Nanobody designs against a bacterial DUF3850 domain-containing protein

Target sequence: MLHELKTWPKHFADVRAGIKTAELRLNDRNYQPGDVLVLREYDPEAAEYTGEVETRTITHVLEGEAWLQPGVVMLSMSGGERDASRT

Starting nanobody, numbered sequentially along the chain: QVQLVESGGGSVQAGGSLRLSCAASGSTSNIYMMGWFRQAPGKEREGVAALNVDIGRAYYADSVKGRFTVSLDNAKNTVYLQMNSLKPEDTALYYCAAFERLGGTYRKKGRSIYWGQGTQVTVSA

All structures and outcomes described here were computed, with the effect of each swap inferred from a predicted complex and never measured.

The first design, Tyr32Trp/Ile113Asn, was predicted to improve binding greatly over the starting nanobody, which the modelling had been unable to place reliably on the target. In CDR1, Trp32 lay against target Arg56, Thr57, Gly79 and Gly80 and hydrogen bonded to the Gly79 backbone. In CDR3, Asn113 hydrogen bonded to the backbone of target Val53. Glycines leave the main chain exposed to a flat ring, and an asparagine amide can form bonds that an isoleucine side chain cannot. Either swap might therefore have settled the complex, and both entered the baseline, the best design so far.

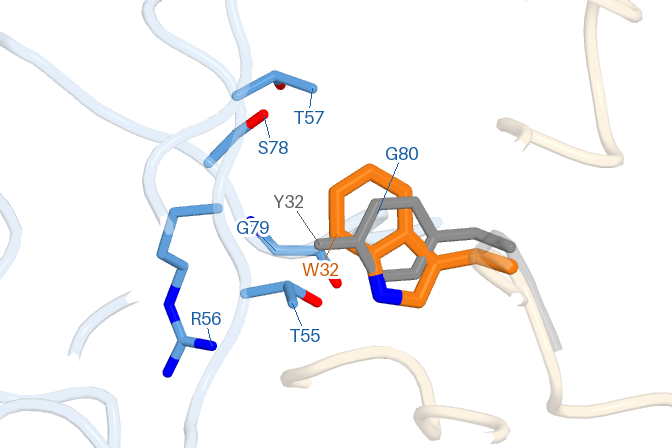
Tyr32Trp beside target Thr55, Arg56, Thr57, Ser78, Gly79 and Gly80, with the old side chain in gray, the new one in orange and target residues in blue. Here and below, any dashes link polar atoms that lie close in one sampled model; the discussion ignores those that don't recur across predictions.

In the Met33Leu/Ser112Asn design, predicted recognition of the target was poorer than in the baseline. Leu33 in CDR1 sat more snugly on target Val36 and Thr55 than methionine had, but Asn112 in CDR3 only grazed target Glu54, to which serine had hydrogen bonded. Elsewhere, binder Trp32 gained target Thr55 and lost Gly79, while framework Phe37 and Asp62 came away from target Val53 and Met1. These losses may have outweighed the closer fit at position 33. Neither swap was kept.

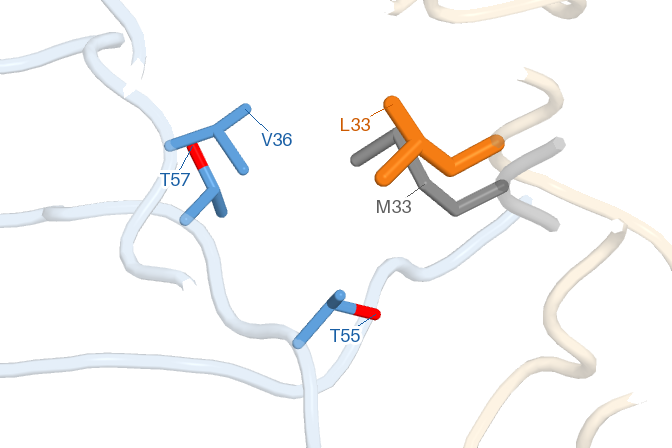
Met33Leu with target Val36, Thr55 and Thr57.

For Phe99Ser/Ser112Tyr, binding was expected to be much weaker than the baseline's, and no dependable complex emerged. Phe99 in CDR3 had covered target Val53 and Thr55, a patch that serine is too small and polar to cover in the same way. Tyr112 put a bulky ring where a short hydroxyl had reached target Glu54. Either change could have been responsible, and the baseline stood.

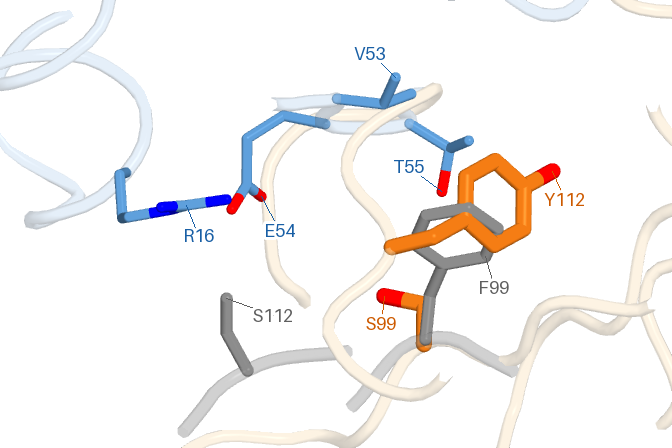
Phe99Ser/Ser112Tyr laid onto the baseline pose, with target Arg16, Val53, Glu54 and Thr55.

The Asn30Asp/Glu100Leu design improved predicted binding. Asn30 in CDR1 had only brushed target Arg82, whereas the similarly sized but negatively charged Asp30 formed a salt bridge with it. Position 100 in CDR3 made glancing contact with target Gly79 both before and after. Binder Arg107 also gained a salt bridge to target Glu54 and a hydrogen bond to the Arg16 backbone, and binder Trp32 reached target Thr55. The benefit could have come from the new charge pairs or from an indirect effect of Leu100 on its loop. Both swaps were carried into the new baseline.

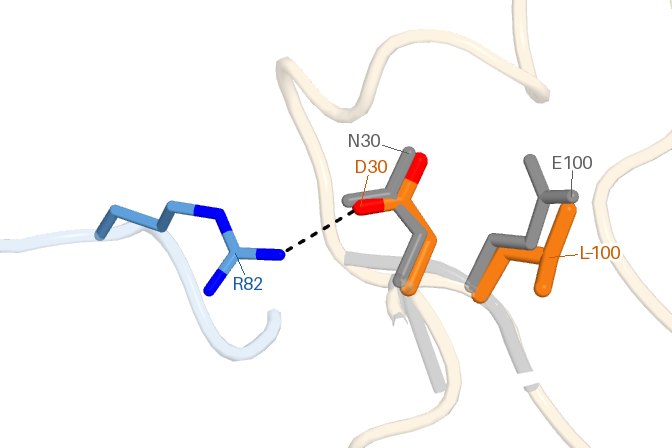
Asn30Asp/Glu100Leu with target Arg82.

With Tyr59Arg/Phe99Leu, modelled recognition was far poorer than in the baseline, and the nanobody's placement became uncertain. Tyr59 in CDR2 had rested on target Met1 and Val36 and hydrogen bonded to the Gly34 backbone. Arginine replaced that ring with a flexible, positively charged chain, while leucine offered less surface than Phe99 to target Val53 and Thr55. The two effects could not be separated here, and the design was dropped.

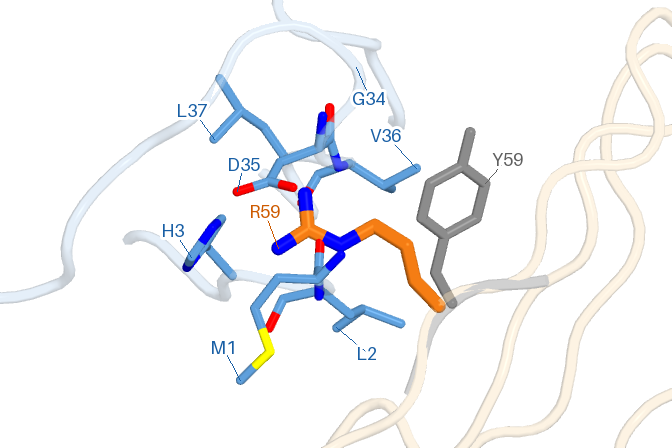
Tyr59Arg laid onto the baseline pose, with target Met1, Leu2, Gly34, Asp35 and Val36.

Asp30Asn/Trp32Tyr was expected to bind much more weakly than the baseline. Asn30 gave up the salt bridge to target Arg82 and found no lasting partner. Tyr32 hydrogen bonded to target Thr57 and the Ser78 backbone and still covered Gly79 and Gly80, but it lacked tryptophan's contact with Thr55 and Arg56. The bond from the binder's Ser29 backbone to target Arg82 also disappeared, as did the salt bridge from binder Arg107 to target Glu54. The new hydrogen bonds apparently did not make up for these losses, and both reversions were discarded.

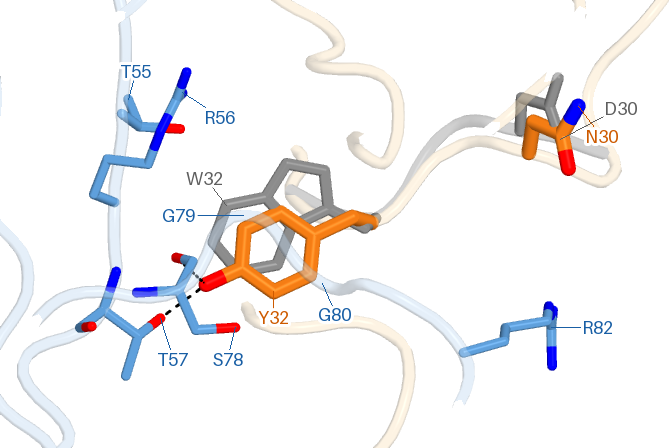
Asp30Asn/Trp32Tyr with target Thr55, Arg56, Thr57, Ser78, Gly79, Gly80 and Arg82.

Asp30Glu did essentially nothing to predicted binding. Glutamate made the same salt bridge to target Arg82 that aspartate had, suggesting that the long, flexible arginine could accommodate an acid of either length. The baseline retained Asp30.

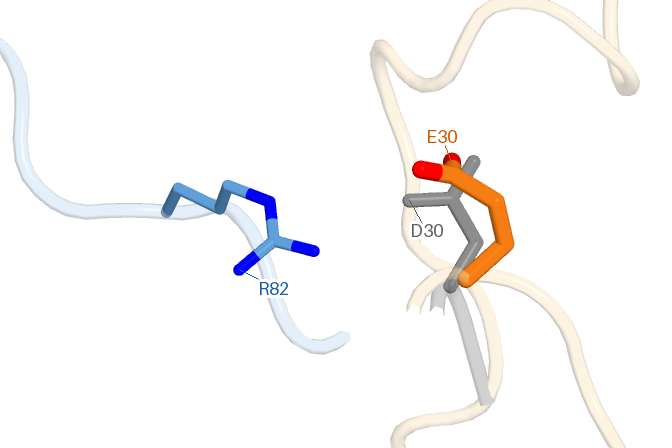
Asp30Glu with target Arg82.

In the Asp30Arg/Arg101Asp design, predicted recognition fell far below the baseline's, with no reliable binding arrangement. Arg101 in CDR3 had hydrogen bonded to the backbone of target Gly80 and lain against Gly80 and Arg82, despite sharing the latter's charge. Exchanging the charges might have looked harmless, since it kept an acid near target Arg82. However, aspartate has little of arginine's reach and cannot donate the same hydrogen bond, and Arg30 put a positive charge where the salt bridge had been. The pair was not kept.

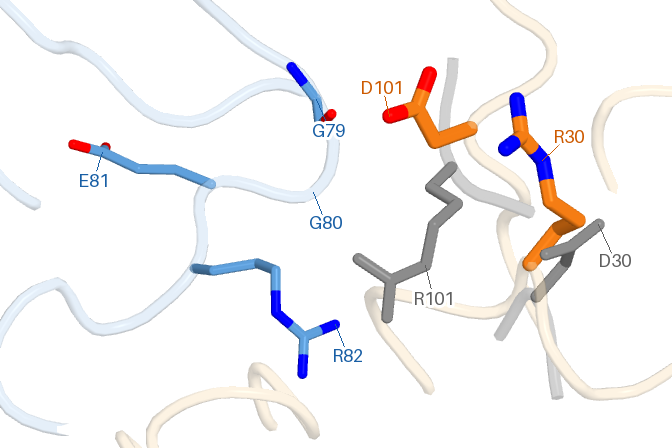
Asp30Arg/Arg101Asp with target Gly79, Gly80, Glu81 and Arg82.

For Arg101Tyr, binding was expected to be far weaker than the baseline's, and again the complex could not be modelled with confidence. This lone swap showed that relieving the like-charge pairing with target Arg82 was not enough to help. A rigid ring probably could not follow arginine's path along target Gly80 and Arg82 or reproduce its bond to the backbone. Arg101 stayed.

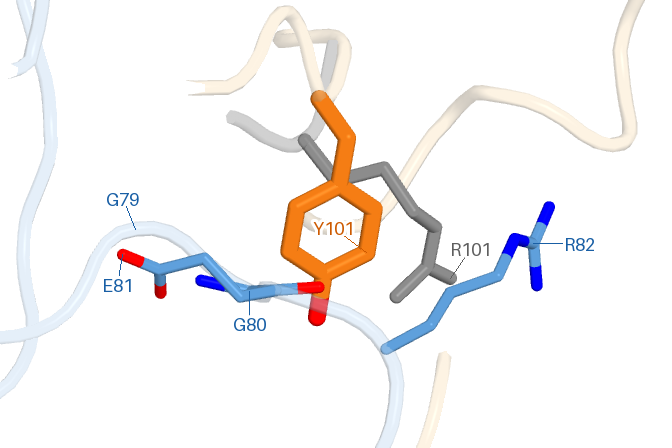
Arg101Tyr laid onto the baseline pose, with target Gly79, Gly80, Glu81 and Arg82.

Tyr59Phe/Phe99Leu reduced predicted binding relative to the baseline. Without a hydroxyl, Phe59 lost the hydrogen bond to target Gly34, and it leaned on Leu2 and Val36 instead of Met1 and Val36. Leu99 held on to target Thr55 but no longer reached Val53. The binder also lost the Asp30 salt bridge to target Arg82 and the hydrogen bonds from Arg107 and Ser112 to target Arg16. The design was set aside, though its decline was milder than that of Tyr59Arg/Phe99Leu, implying that phenylalanine suited position 59 better than arginine did.

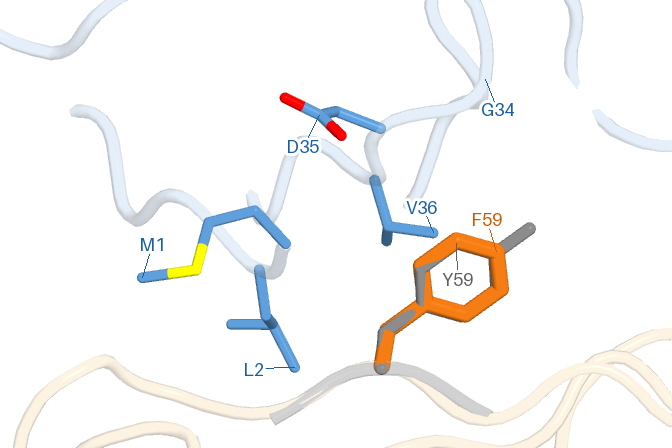
Tyr59Phe with target Met1, Leu2, Gly34, Asp35 and Val36.

In Tyr59Phe/Leu102Ile, modelled recognition was about equal to the baseline's. Phe59 again lacked the hydrogen bond but nestled against target Met1, Gly34, Asp35 and Val36. In CDR3, Ile102 preserved leucine's contacts with target Gly18, Arg56, Gly79 and Glu81, including the main-chain hydrogen bond with Gly79. Unless the two swaps offset each other, the Tyr59 hydroxyl was dispensable, which pointed to Phe99Leu as the likelier liability in the previous design. The baseline did not change.

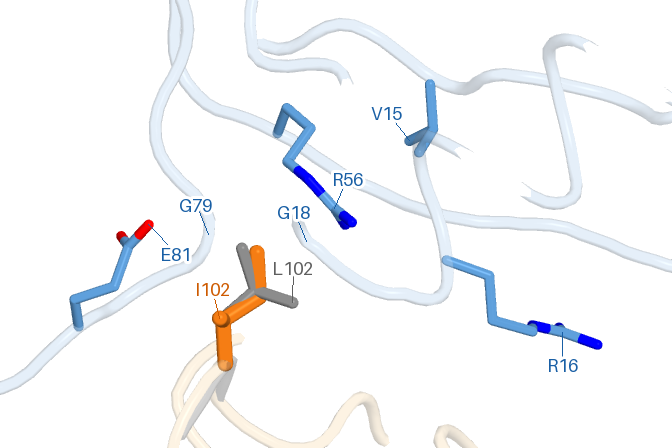
Leu102Ile with target Val15, Arg16, Gly18, Arg56, Gly79 and Glu81.

Trp32Asp/Leu102Lys was expected to bind far more weakly than the baseline and yielded no trustworthy complex. Both original side chains had been hydrophobic, and both had touched target Arg56 and Gly79. Charged replacements could in principle pair with target Arg56 or Glu81, but they remove nonpolar surface and are costly to draw out of water. That cost probably dominated, and neither swap was retained.

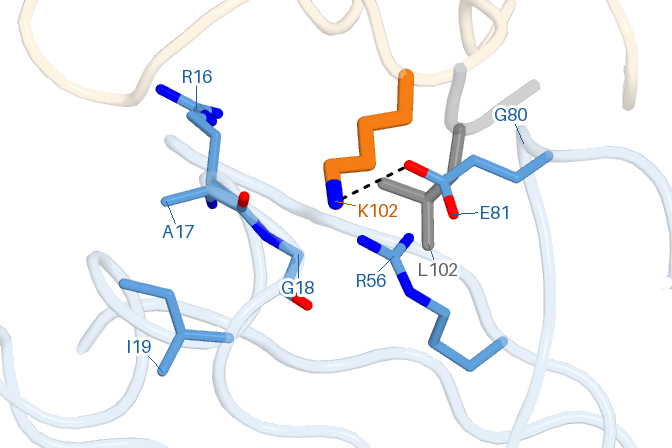
Leu102Lys with target Arg16, Gly18, Ile19, Arg56, Gly80 and Glu81.

Trp32Thr/Leu102Tyr sharply reduced predicted binding and likewise left the nanobody without a settled position. Threonine was presumably too small to span the target surface from Thr55 to Gly80 as tryptophan had. Tyrosine may have been too large for the space leucine occupied among target Gly18, Arg56 and Glu81. The share of each remained unknown, and the baseline was unchanged.

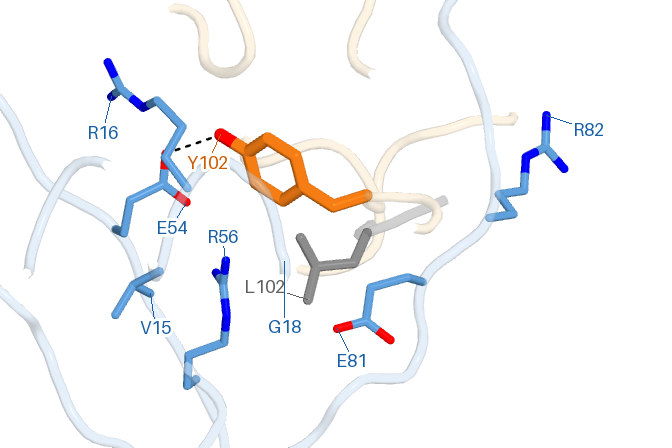
Leu102Tyr with target Val15, Arg16, Gly18, Glu54, Arg56, Glu81 and Arg82.

With Trp32Tyr/Leu102Ala, predicted recognition was much poorer than in the baseline. Tyr32 hydrogen bonded to target Thr57 and covered Gly79 and Gly80. Ala102 kept the main-chain bond with target Gly79, which needs no particular side chain, and still touched Glu81, but it fell short of Gly18 and Arg56. Neither position now lay against target Arg56, a plausible reason for the decline. The design was dropped.

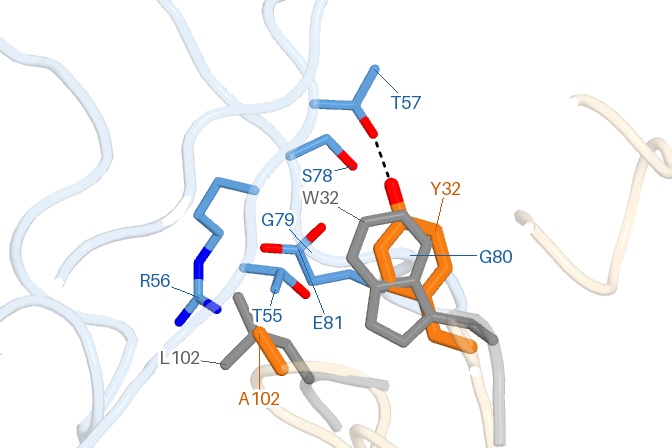
Trp32Tyr/Leu102Ala with target Thr55, Arg56, Thr57, Ser78, Gly79, Gly80 and Glu81.

For Ala50Met/Arg101Glu, binding was expected to be weaker than the baseline's. Met50 in CDR2 made firm contact with target Leu2, which alanine had only skimmed. However, the main-chain hydrogen bond between binder Tyr60 and that leucine was lost, perhaps through crowding, and binder Met33 shifted from target Val36 to Thr55. Glu101 formed no salt bridge with target Arg82, lost the bond to Gly80 and merely grazed Gly79 and Gly80. Binder Leu102 also came away from target Glu81. Neither swap was carried forward.

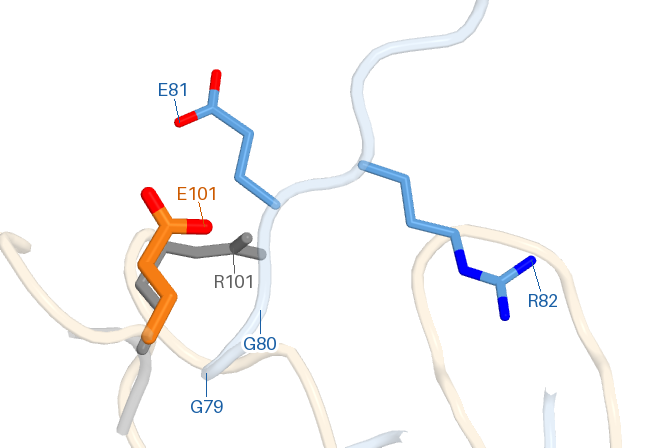
Arg101Glu with target Gly79, Gly80, Glu81 and Arg82.

Trp32Tyr alone reduced predicted binding. The smaller ring retained target Gly79 and Gly80 but lost Thr55, Arg56 and Thr57, and binder Asp30 lost its salt bridge to target Arg82. This isolated an advantage for tryptophan, probably its broader surface. The decline was smaller than when Asp30Asn or Leu102Ala accompanied the swap, suggesting that each had added a cost in that setting. Trp32 remained in the baseline.

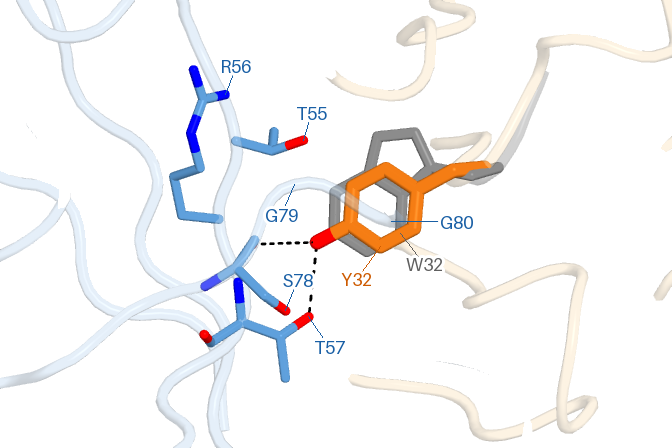
Trp32Tyr with target Thr55, Arg56, Thr57, Ser78, Gly79 and Gly80.

In the Asp30Tyr/Ser112Glu design, predicted recognition was about level with the baseline's. Neither new side chain had a persistent partner, so Asp30's salt bridge to target Arg82 and Ser112's hydrogen bonds to target Arg16 and Glu54 were gone. Binder Arg107 also lost its bond to the target Arg16 backbone, while binder Asn113 gained one to target Glu54. The contacts did not readily explain the unchanged outcome, but it suggested that neither Asp30 nor Ser112 was essential. The baseline stood.

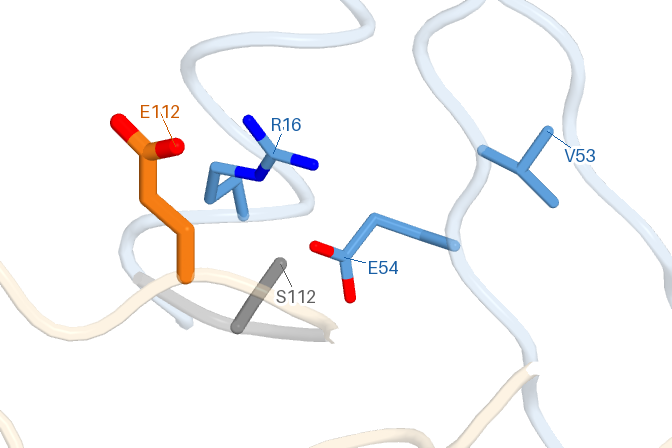
Ser112Glu with target Arg16, Val53 and Glu54.

Asp30Gln/Trp32Asn was expected to bind much more weakly than the baseline, and no convincing complex was obtained. Glutamine lacked the charge for a salt bridge to target Arg82, and asparagine replaced the broad ring over target Thr55, Arg56, Thr57, Gly79 and Gly80 with a small amide. Given the tolerance already seen at position 30, the loss of tryptophan was the likelier cause. Both swaps were discarded.

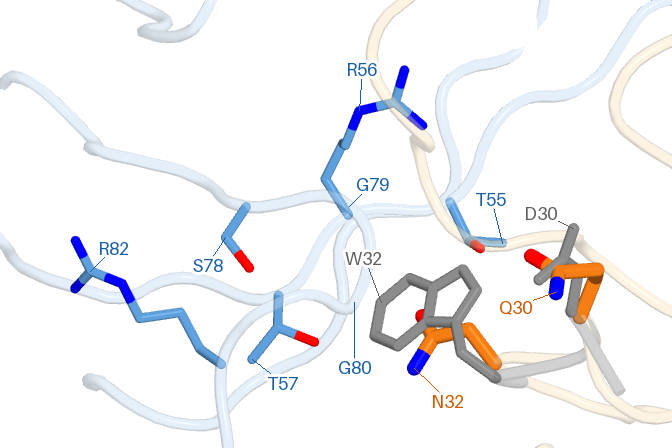
Asp30Gln/Trp32Asn with target Thr55, Arg56, Thr57, Ser78, Gly79, Gly80 and Arg82.

Tyr59Glu improved predicted binding over the baseline. Glu59 kept tyrosine's contacts with target Met1 and Val36, added Asp35, and exchanged the hydrogen bond to the Gly34 backbone for one to the Met1 backbone. Binder Met33, Ala50 and Arg57 gained contact with target Thr55, Val36 and Gly34, respectively, although binder Trp32 lost target Thr55. The slimmer side chain may have let its neighbours settle closer, and its carboxylate may have suited the target's amino terminus, together outweighing the like charge of target Asp35. The swap was kept.

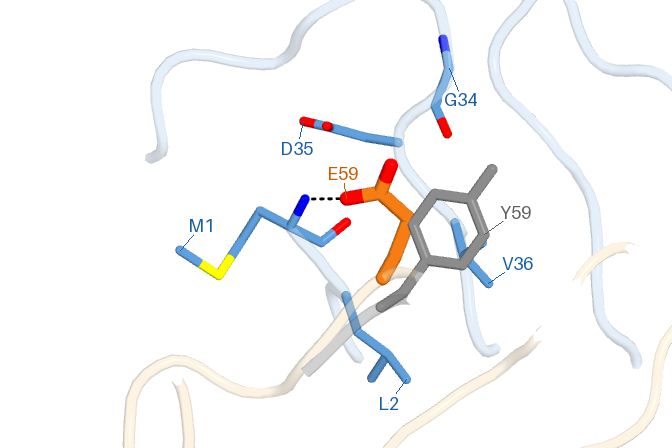
Tyr59Glu with target Met1, Leu2, Gly34, Asp35 and Val36.

That design was the best overall, carrying Asn30Asp/Tyr32Trp/Tyr59Glu/Glu100Leu/Ile113Asn. It had a confidently modelled interface and far better predicted binding than the starting nanobody.

Final sequence: QVQLVESGGGSVQAGGSLRLSCAASGSTSDIWMMGWFRQAPGKEREGVAALNVDIGRAEYADSVKGRFTVSLDNAKNTVYLQMNSLKPEDTALYYCAAFLRLGGTYRKKGRSNYWGQGTQVTVSA

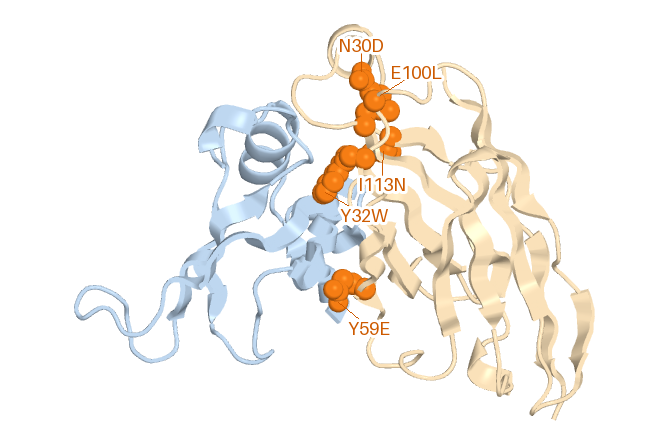
The whole final complex, with the target in pale blue, the binder in pale orange and side chains that differ from the start as orange spheres.

The predictions favored broad coverage of the target's exposed backbone around Gly79 and Gly80 and of nearby Arg56. On the binder, this meant tryptophan at 32, arginine at 101 to hydrogen bond with target Gly80, and leucine or isoleucine at 102. They also favored Phe99 over target Val53 and Thr55, and glutamate at 59 beside target Met1, ahead of an aromatic ring and with arginine least promising.

Binder Asn113 and Arg107 supplied polar bonds to target Val53, Glu54 and Arg16, while framework Phe37, Glu44, Tyr60 and Trp115 extended the interface, though none of these was tested alone. Positions 30 and 112 appeared more forgiving. An acid at 30 could pair with target Arg82, but that bridge was not among the final design's contacts.

The predictions argued against shrinking Trp32 or Phe99, against replacing Arg101 merely to relieve a like charge, and against tiny, bulky or charged residues at 102. Much of this evidence came from paired swaps, and the preferences for Trp32, Glu59 and Arg101 were the ones supported by single changes.